A proline set between two leucines in a short strand is the most distinctive residue on one face of the target, a PemK family protein from Actinomycetes. The binder is a helical minibinder of 86 residues.

Target sequence: MYTNGEDPRPTKGAVREIHPAAAAASLEYSPDLDGLADPGEVVWAWVPYEEDPDRGKDRPLLVVGRRRRALLALMLTSKAPDRDEVDEFLPLGAGRWDRDNRESYLRLDRVFELDEDDIRREGSVLEPERFSLVVDALRGLGWR

Starting binder sequence: MLEEILKSFKELLEKMKKASGSDELQNFYQQQLEMFEQFEEAMKEVKEEKDEEEREDEDEYYYRMVRNYMKHVENYFQRIREEQQQ

All structures and outcomes here are computed, and no experiment supports them. Every substitution is in the binder, and each design is compared with the parent sequence, meaning the best one so far.

## Design 1

Q: What does Q78K, in the third helix, do?

A: It makes essentially no difference in silico. The starting binder has no reliable placement on the target, and the new, positively charged Lys78 finds no lasting partner there. The starting sequence remains the parent.

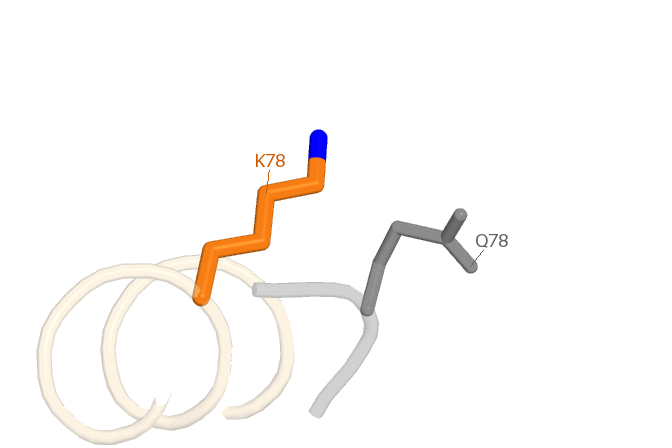
Q78K, with no target residue near enough to draw; close-ups show the old side chain in gray, the new one in orange and target residues in blue. Throughout, dashed lines are the polar contacts of just the one model drawn; the description keeps to bonds found in a majority of the models.

## Design 2

Q: How does N68R, in the same helix, fare?

A: It is a predicted loss and is dropped. A short, neutral amide becomes a long, positive side chain, but neither version docks convincingly, so no contact explains the result.

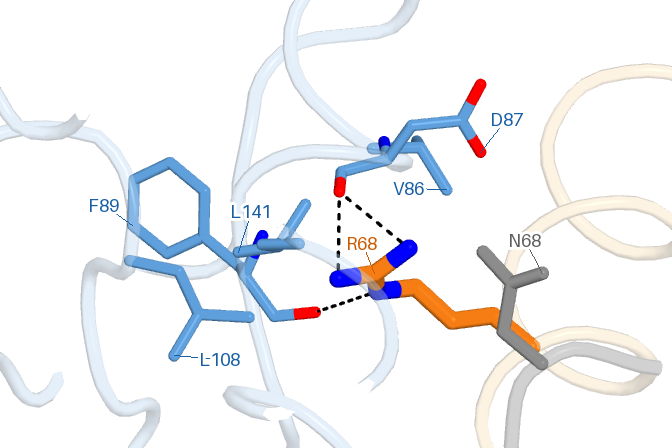
N68R with target residues Val86, Asp87 and Phe89.

## Design 3

Q: What happens with Y76R?

A: The design underperforms in silico. Trading a third-helix aromatic ring for a flexible, charged side chain leaves the binder's position uncertain, and Tyr76 stays.

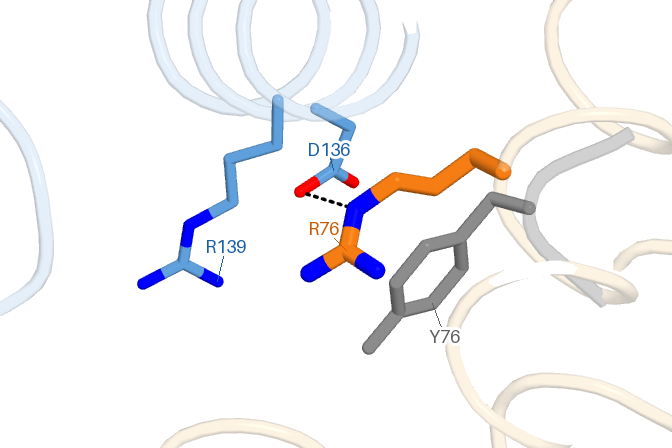
Y76R with target residues Asp136 and Arg139.

## Design 4

Q: What if Y76R comes with V46A and M70L?

A: The combination is a predicted loss. It also shrinks a second-helix valine and swaps a third-helix methionine for branched leucine. No dependable binding mode appears, and none of the changes is kept.

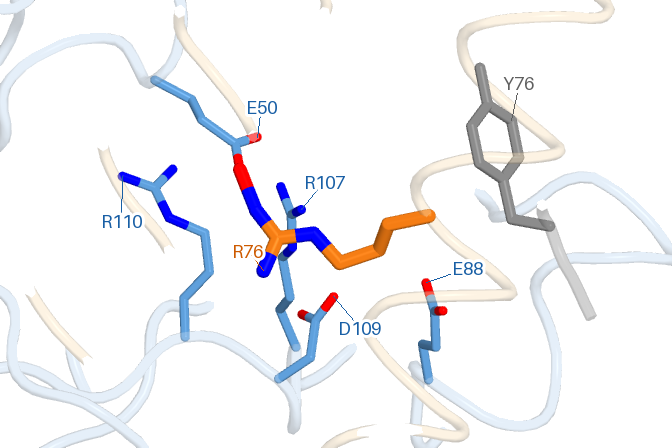
Y76R with target residues Glu50, Glu88, Arg107, Asp109 and Arg110.

## Design 5

Q: How does H72W compare with the parent sequence?

A: It underperforms in silico. Tryptophan brings more nonpolar surface to the third helix than histidine does, yet the docking stays unresolved. His72 is retained.

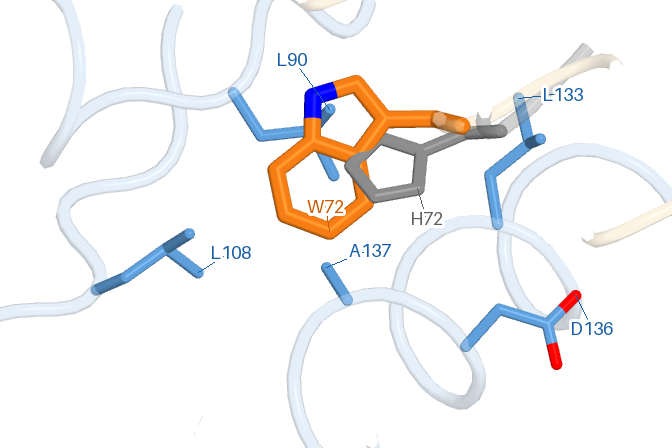
H72W with target residues Leu133, Asp136 and Ala137.

## Design 6

Q: And Y61W, near the start of that helix?

A: This gives a predicted loss, so Tyr61 stays. The substitution enlarges the ring and removes a hydroxyl, but without a trustworthy complex the cause is unclear.

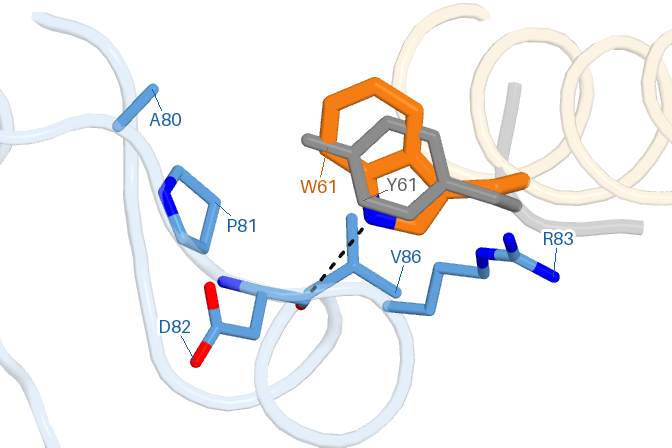
Y61W with target residues Pro81, Arg83 and Val86.

## Design 7

Q: What do M65Y, Y69W and Y76K do together?

A: They underperform in silico and are discarded. The middle of the third helix gains aromatic bulk and its later part gains a positive charge, while the binder still has no settled site.

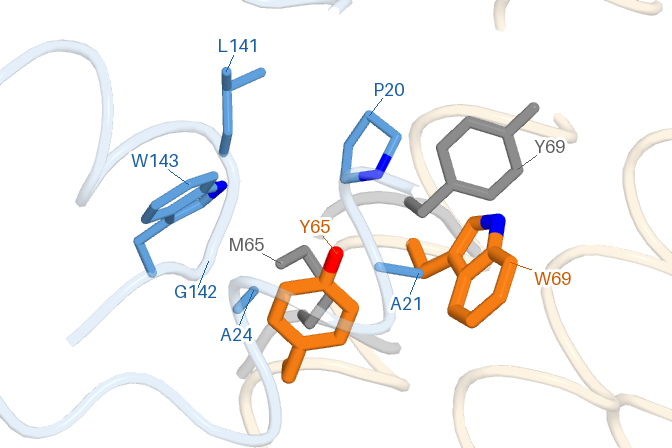
M65Y and Y69W with target residues Pro20, Ala21, Leu141 and Trp143.

## Design 8

Q: What is the effect of N68Y?

A: A predicted loss results. Like arginine before it, tyrosine is much larger than Asn68 and brings no clear docking. The asparagine remains.

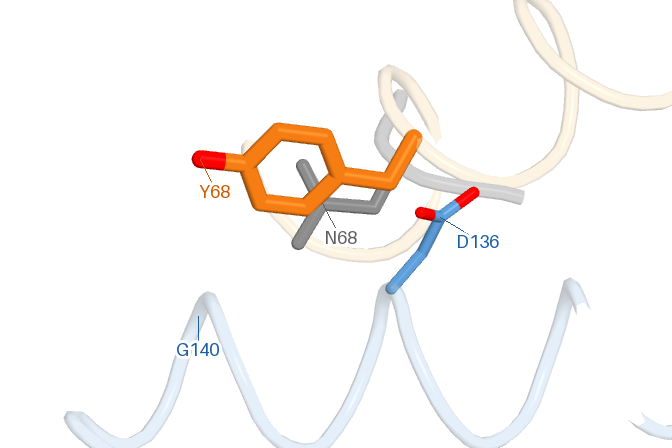
N68Y with target residues Asp136 and Gly140.

## Design 9

Q: How do F28D, Y69V and N75Y fare?

A: The set underperforms in silico and is dropped. A second-helix ring becomes an acid, while the third helix loses one tyrosine and gains another. The placement is too uncertain to single out any of them.

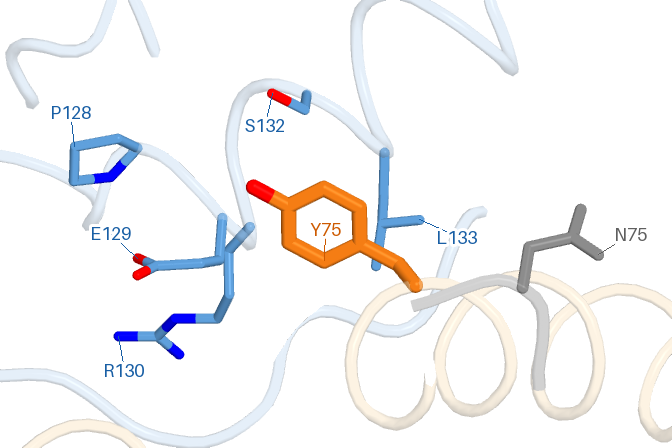
N75Y with target residues Glu129, Arg130, Ser132 and Leu133.

## Design 10

Q: What follows from D57E, R64F and N68D?

A: The outcome is a predicted loss. These substitutions lengthen one acid, replace a positive charge with a ring and add another acid, making the third helix more negative. No reliable contacts show which matters, and the parent sequence stands.

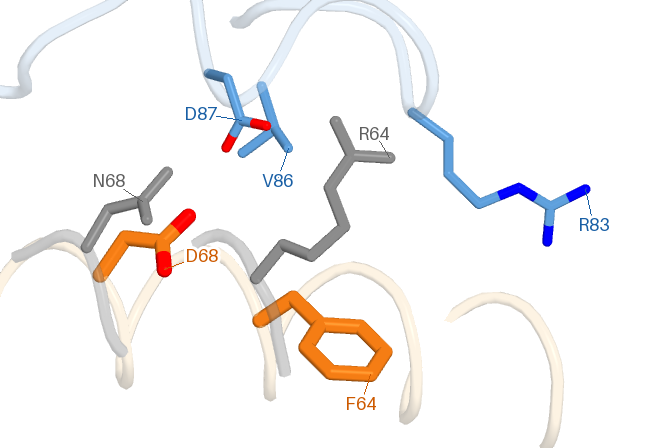
R64F and N68D with target residues Arg83, Val86 and Asp87.

## Design 11

Q: What does Y69I do by itself?

A: It underperforms in silico, and Tyr69 is kept. Isoleucine is hydrophobic but lacks the ring and suits a helix only moderately. The complex stays too ill-defined to confirm either explanation.

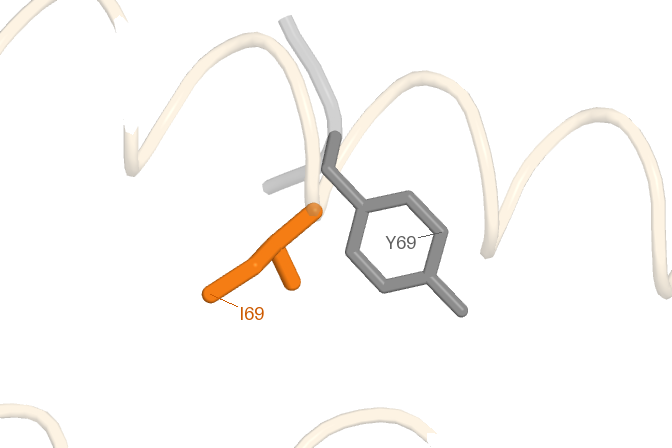
Y69I, with no target residue near enough to draw.

## Design 12

Q: What about M65F, Y69L and H72R?

A: Together they give a predicted loss and are set aside. Moving an aromatic ring one turn along the third helix and adding an arginine leaves the binder without a credible position.

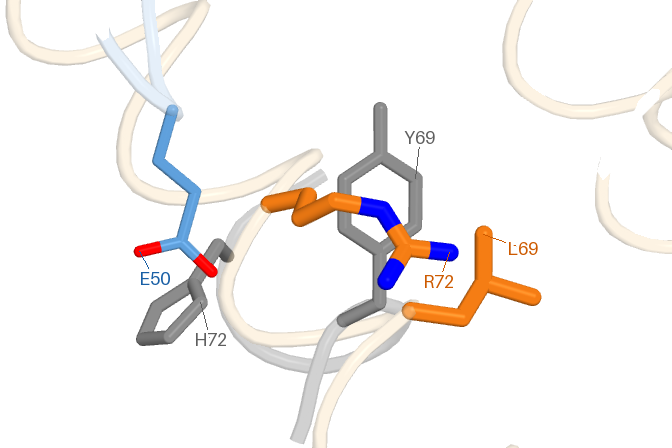
H72R and Y69L with target residue Glu50.

## Design 13

Q: How does F28L, in the second helix, fare?

A: It outperforms the parent sequence in silico. The previously unplaced binder now docks, with Leu28 resting against the target's Glu129 and Arg130. Leucine may fit along the nonpolar stems of these charged side chains more easily than a rigid phenyl ring. This design becomes the parent sequence.

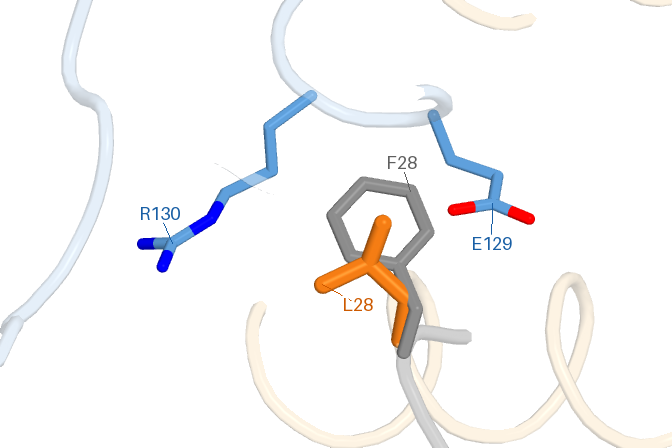
F28L with target residues Glu129 and Arg130.

## Design 14

Q: What does M65L do on this background?

A: It is a predicted loss. The binder's Met65, in the third helix, lies against the target's Pro81 and Tyr105, and with leucine the docking becomes uncertain again. Methionine's longer, flexible chain may suit this particular arrangement. The parent sequence is unchanged.

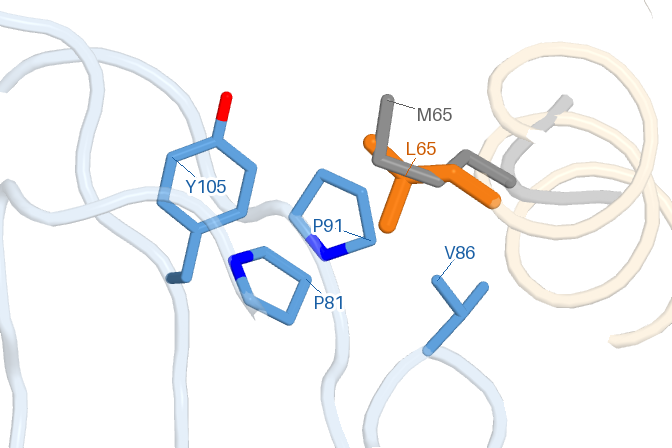
M65L with target residues Pro81, Val86, Pro91 and Tyr105.

## Design 15

Q: What if M65L comes with E58K and V73A, both in the same helix?

A: The result is a large predicted gain. Leu65 sits against the target's Val86 and Pro91, a nonpolar patch suited to leucine, in place of methionine's partners Pro81 and Tyr105. The binder's Val73 presses on the target's Leu133, which the smaller Ala73 only grazes. Position 58 makes no lasting contact with either charge.

In the second helix, the binder's Asn27 gains a hydrogen bond and packing with the target's Glu129, and Gln31 settles against the target's Arg130. The binder's Leu25 and Tyr29 leave the target's Glu129 and Leu133, respectively.

Since M65L alone is a predicted loss, one or both companions must matter. A smaller residue at 73 may let the helices reseat, but no design isolates it. All three substitutions enter the parent sequence.

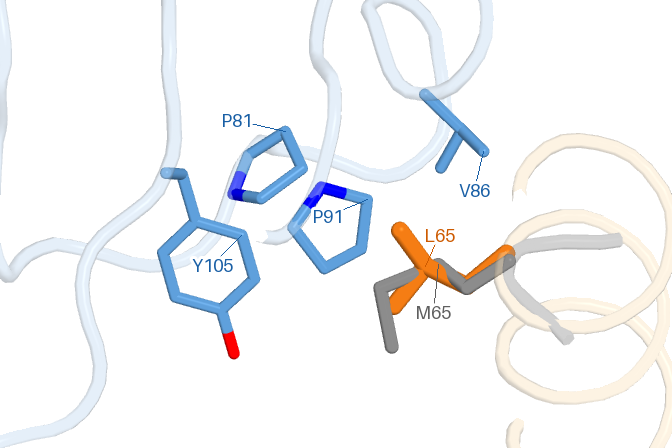
M65L with target residues Pro81, Val86, Pro91 and Tyr105.

## Design 16

Q: What do N27Q, F36E and I80L do?

A: They underperform by a wide margin in silico, and the defined docking disappears. The binder's Asn27 hydrogen-bonds to the target's Glu129, and a longer glutamine may spoil that geometry. Phe36 in the second helix and Ile80 in the third have no persistent target contact, though an acid at 36 could disturb the binder's own packing. None is kept.

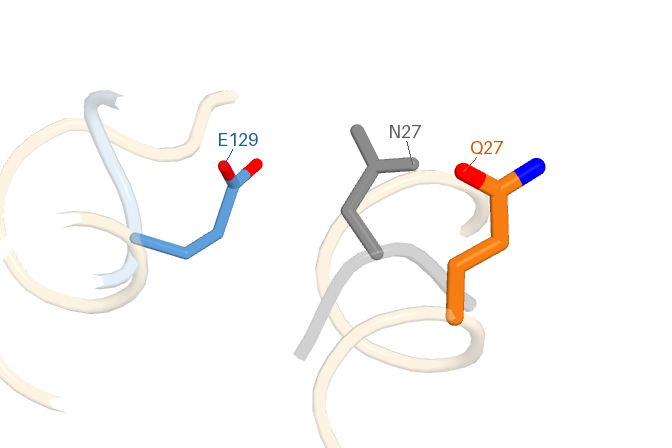
N27Q with target residue Glu129.

## Design 17

Q: How do M35I, F39I and Y69L fare?

A: They bring a large predicted loss, with no dependable placement left. In the parent sequence, the second helix's Met35 and Phe39 and the third helix's Tyr69 all meet the target's Pro91. Met35 also reaches the target's Leu92, and Tyr69 its Leu133. Shorter, branched replacements probably cover this surface less well, although their separate effects are unknown. The parent sequence stands.

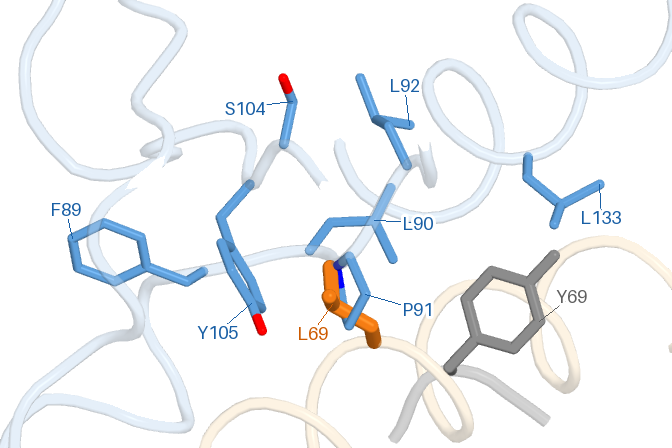
Y69L with target residues Pro91, Leu92 and Leu133.

## Design 18

Q: What happens with L28Y, L65F and K71G?

A: The design underperforms heavily in silico and is dropped. The binder's Leu28 only brushes the target's Glu129 and Leu133, whereas Tyr28 lies against its Leu92, Gly93, Arg130 and Leu133. At 65, phenylalanine trades the target's Val86 and Pro91 for Pro81 and Tyr105. Glycine at 71 gives up lysine's faint contact with the target's Asp136 and may weaken the third helix.

The binder shifts. Its Gln31 and Gln32 form hydrogen bonds to the target's Ala94 backbone and Glu103, respectively, but its Asn27 loses the target's Glu129. The larger rings may push it into a less favorable position despite the new contacts.

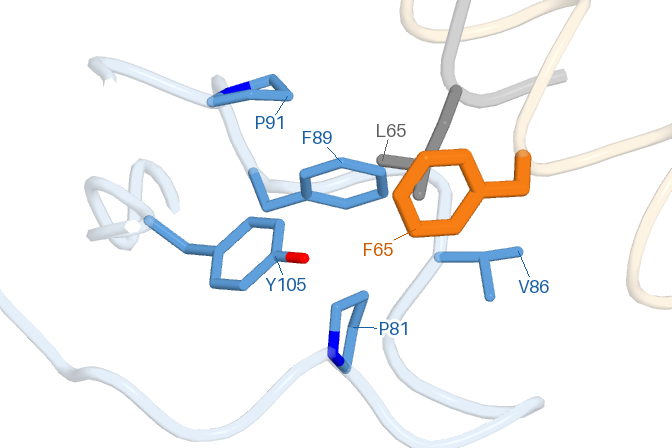
L65F with target residues Pro81, Val86, Pro91 and Tyr105.

## Design 19

Q: What is the effect of E24H, Q31R and R67I?

A: It is a large predicted loss, and the parent sequence is retained. The second helix's Gln31 hydrogen-bonds to the target's Glu129 and Arg130 backbone. Arg31 instead forms a salt bridge with the target's Glu127, while bringing positive charge close to its Arg130. The binder's Glu24 and Arg67 lightly touch the target's Glu129 and Asp87, respectively, and their replacements make no lasting contact.

Farther off, the binder's Asn68 exchanges its hydrogen bond to the target's Asp87 for one to the Phe89 backbone, and His72 loses the target's Asp136. The new salt bridge apparently cannot offset these changes, though no single substitution can be blamed.

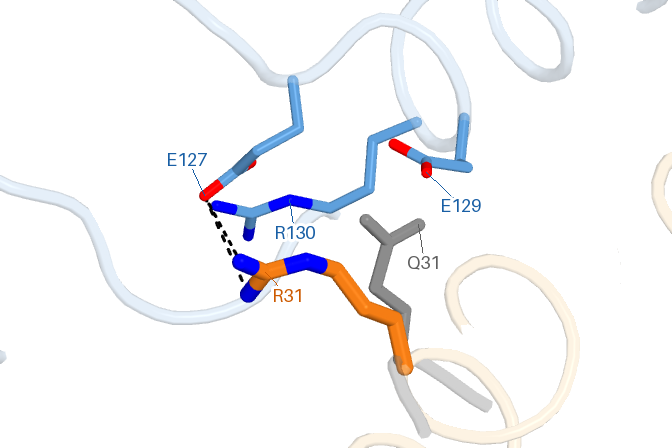
Q31R with target residues Glu127, Glu129 and Arg130.

## The resulting binder

The best overall is design 15, carrying F28L, E58K, M65L and V73A. It far outperforms the start in silico and has a confidently modelled interface.

Final binder sequence: MLEEILKSFKELLEKMKKASGSDELQNLYQQQLEMFEQFEEAMKEVKEEKDEEEREDKDEYYYRLVRNYMKHAENYFQRIREEQQQ

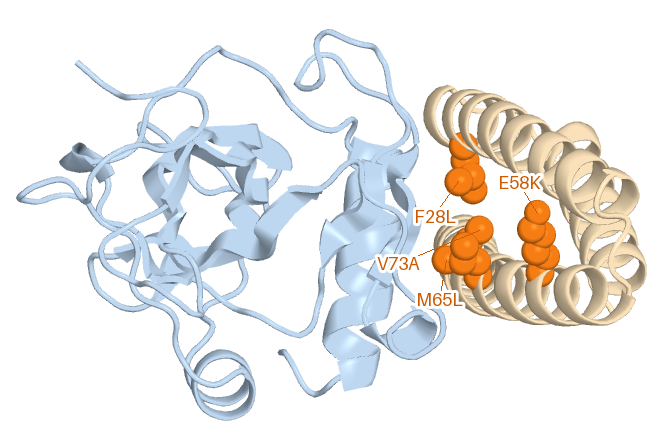
The final complex, with the target in pale blue, the binder in pale orange and side chains that differ from the start as orange spheres.

## What this target wants

The predictions favor a nonpolar center over the target's Val86, Pro91, Leu92 and Leu133. The binder covers it with flexible Met35, aromatic Phe39 and Tyr69, and Leu65. Leucine at 65 is favored only alongside Lys58 and Ala73, while leucine at 28 is the one substitution with a predicted gain by itself.

Around this center, the models favor complementary polar groups. The binder's neutral amides Asn27 and Gln31 hydrogen-bond to the target's Glu129. Its acidic Asp57 and Glu60 pair with the target's Arg83, while Tyr61 lies along that loop and hydrogen-bonds to the Pro81 backbone. The binder's Arg64 and Asn68 engage the target's Asp87, and its His72, Asn75 and Arg79 engage Asp136. The binder's Tyr76 adds ring packing on the target's Glu129, Ser132 and Leu133.

The predictions argue against enlarging positions 61, 68 or 72 and against replacing the tyrosines at 69 or 76, though the single substitutions there are tested only on a poorly docked background. Grouped changes also warn against shortening the side chains around the target's Pro91, placing rings at binder positions 28 and 65, and bringing a positive charge from position 31 close to the target's Arg130.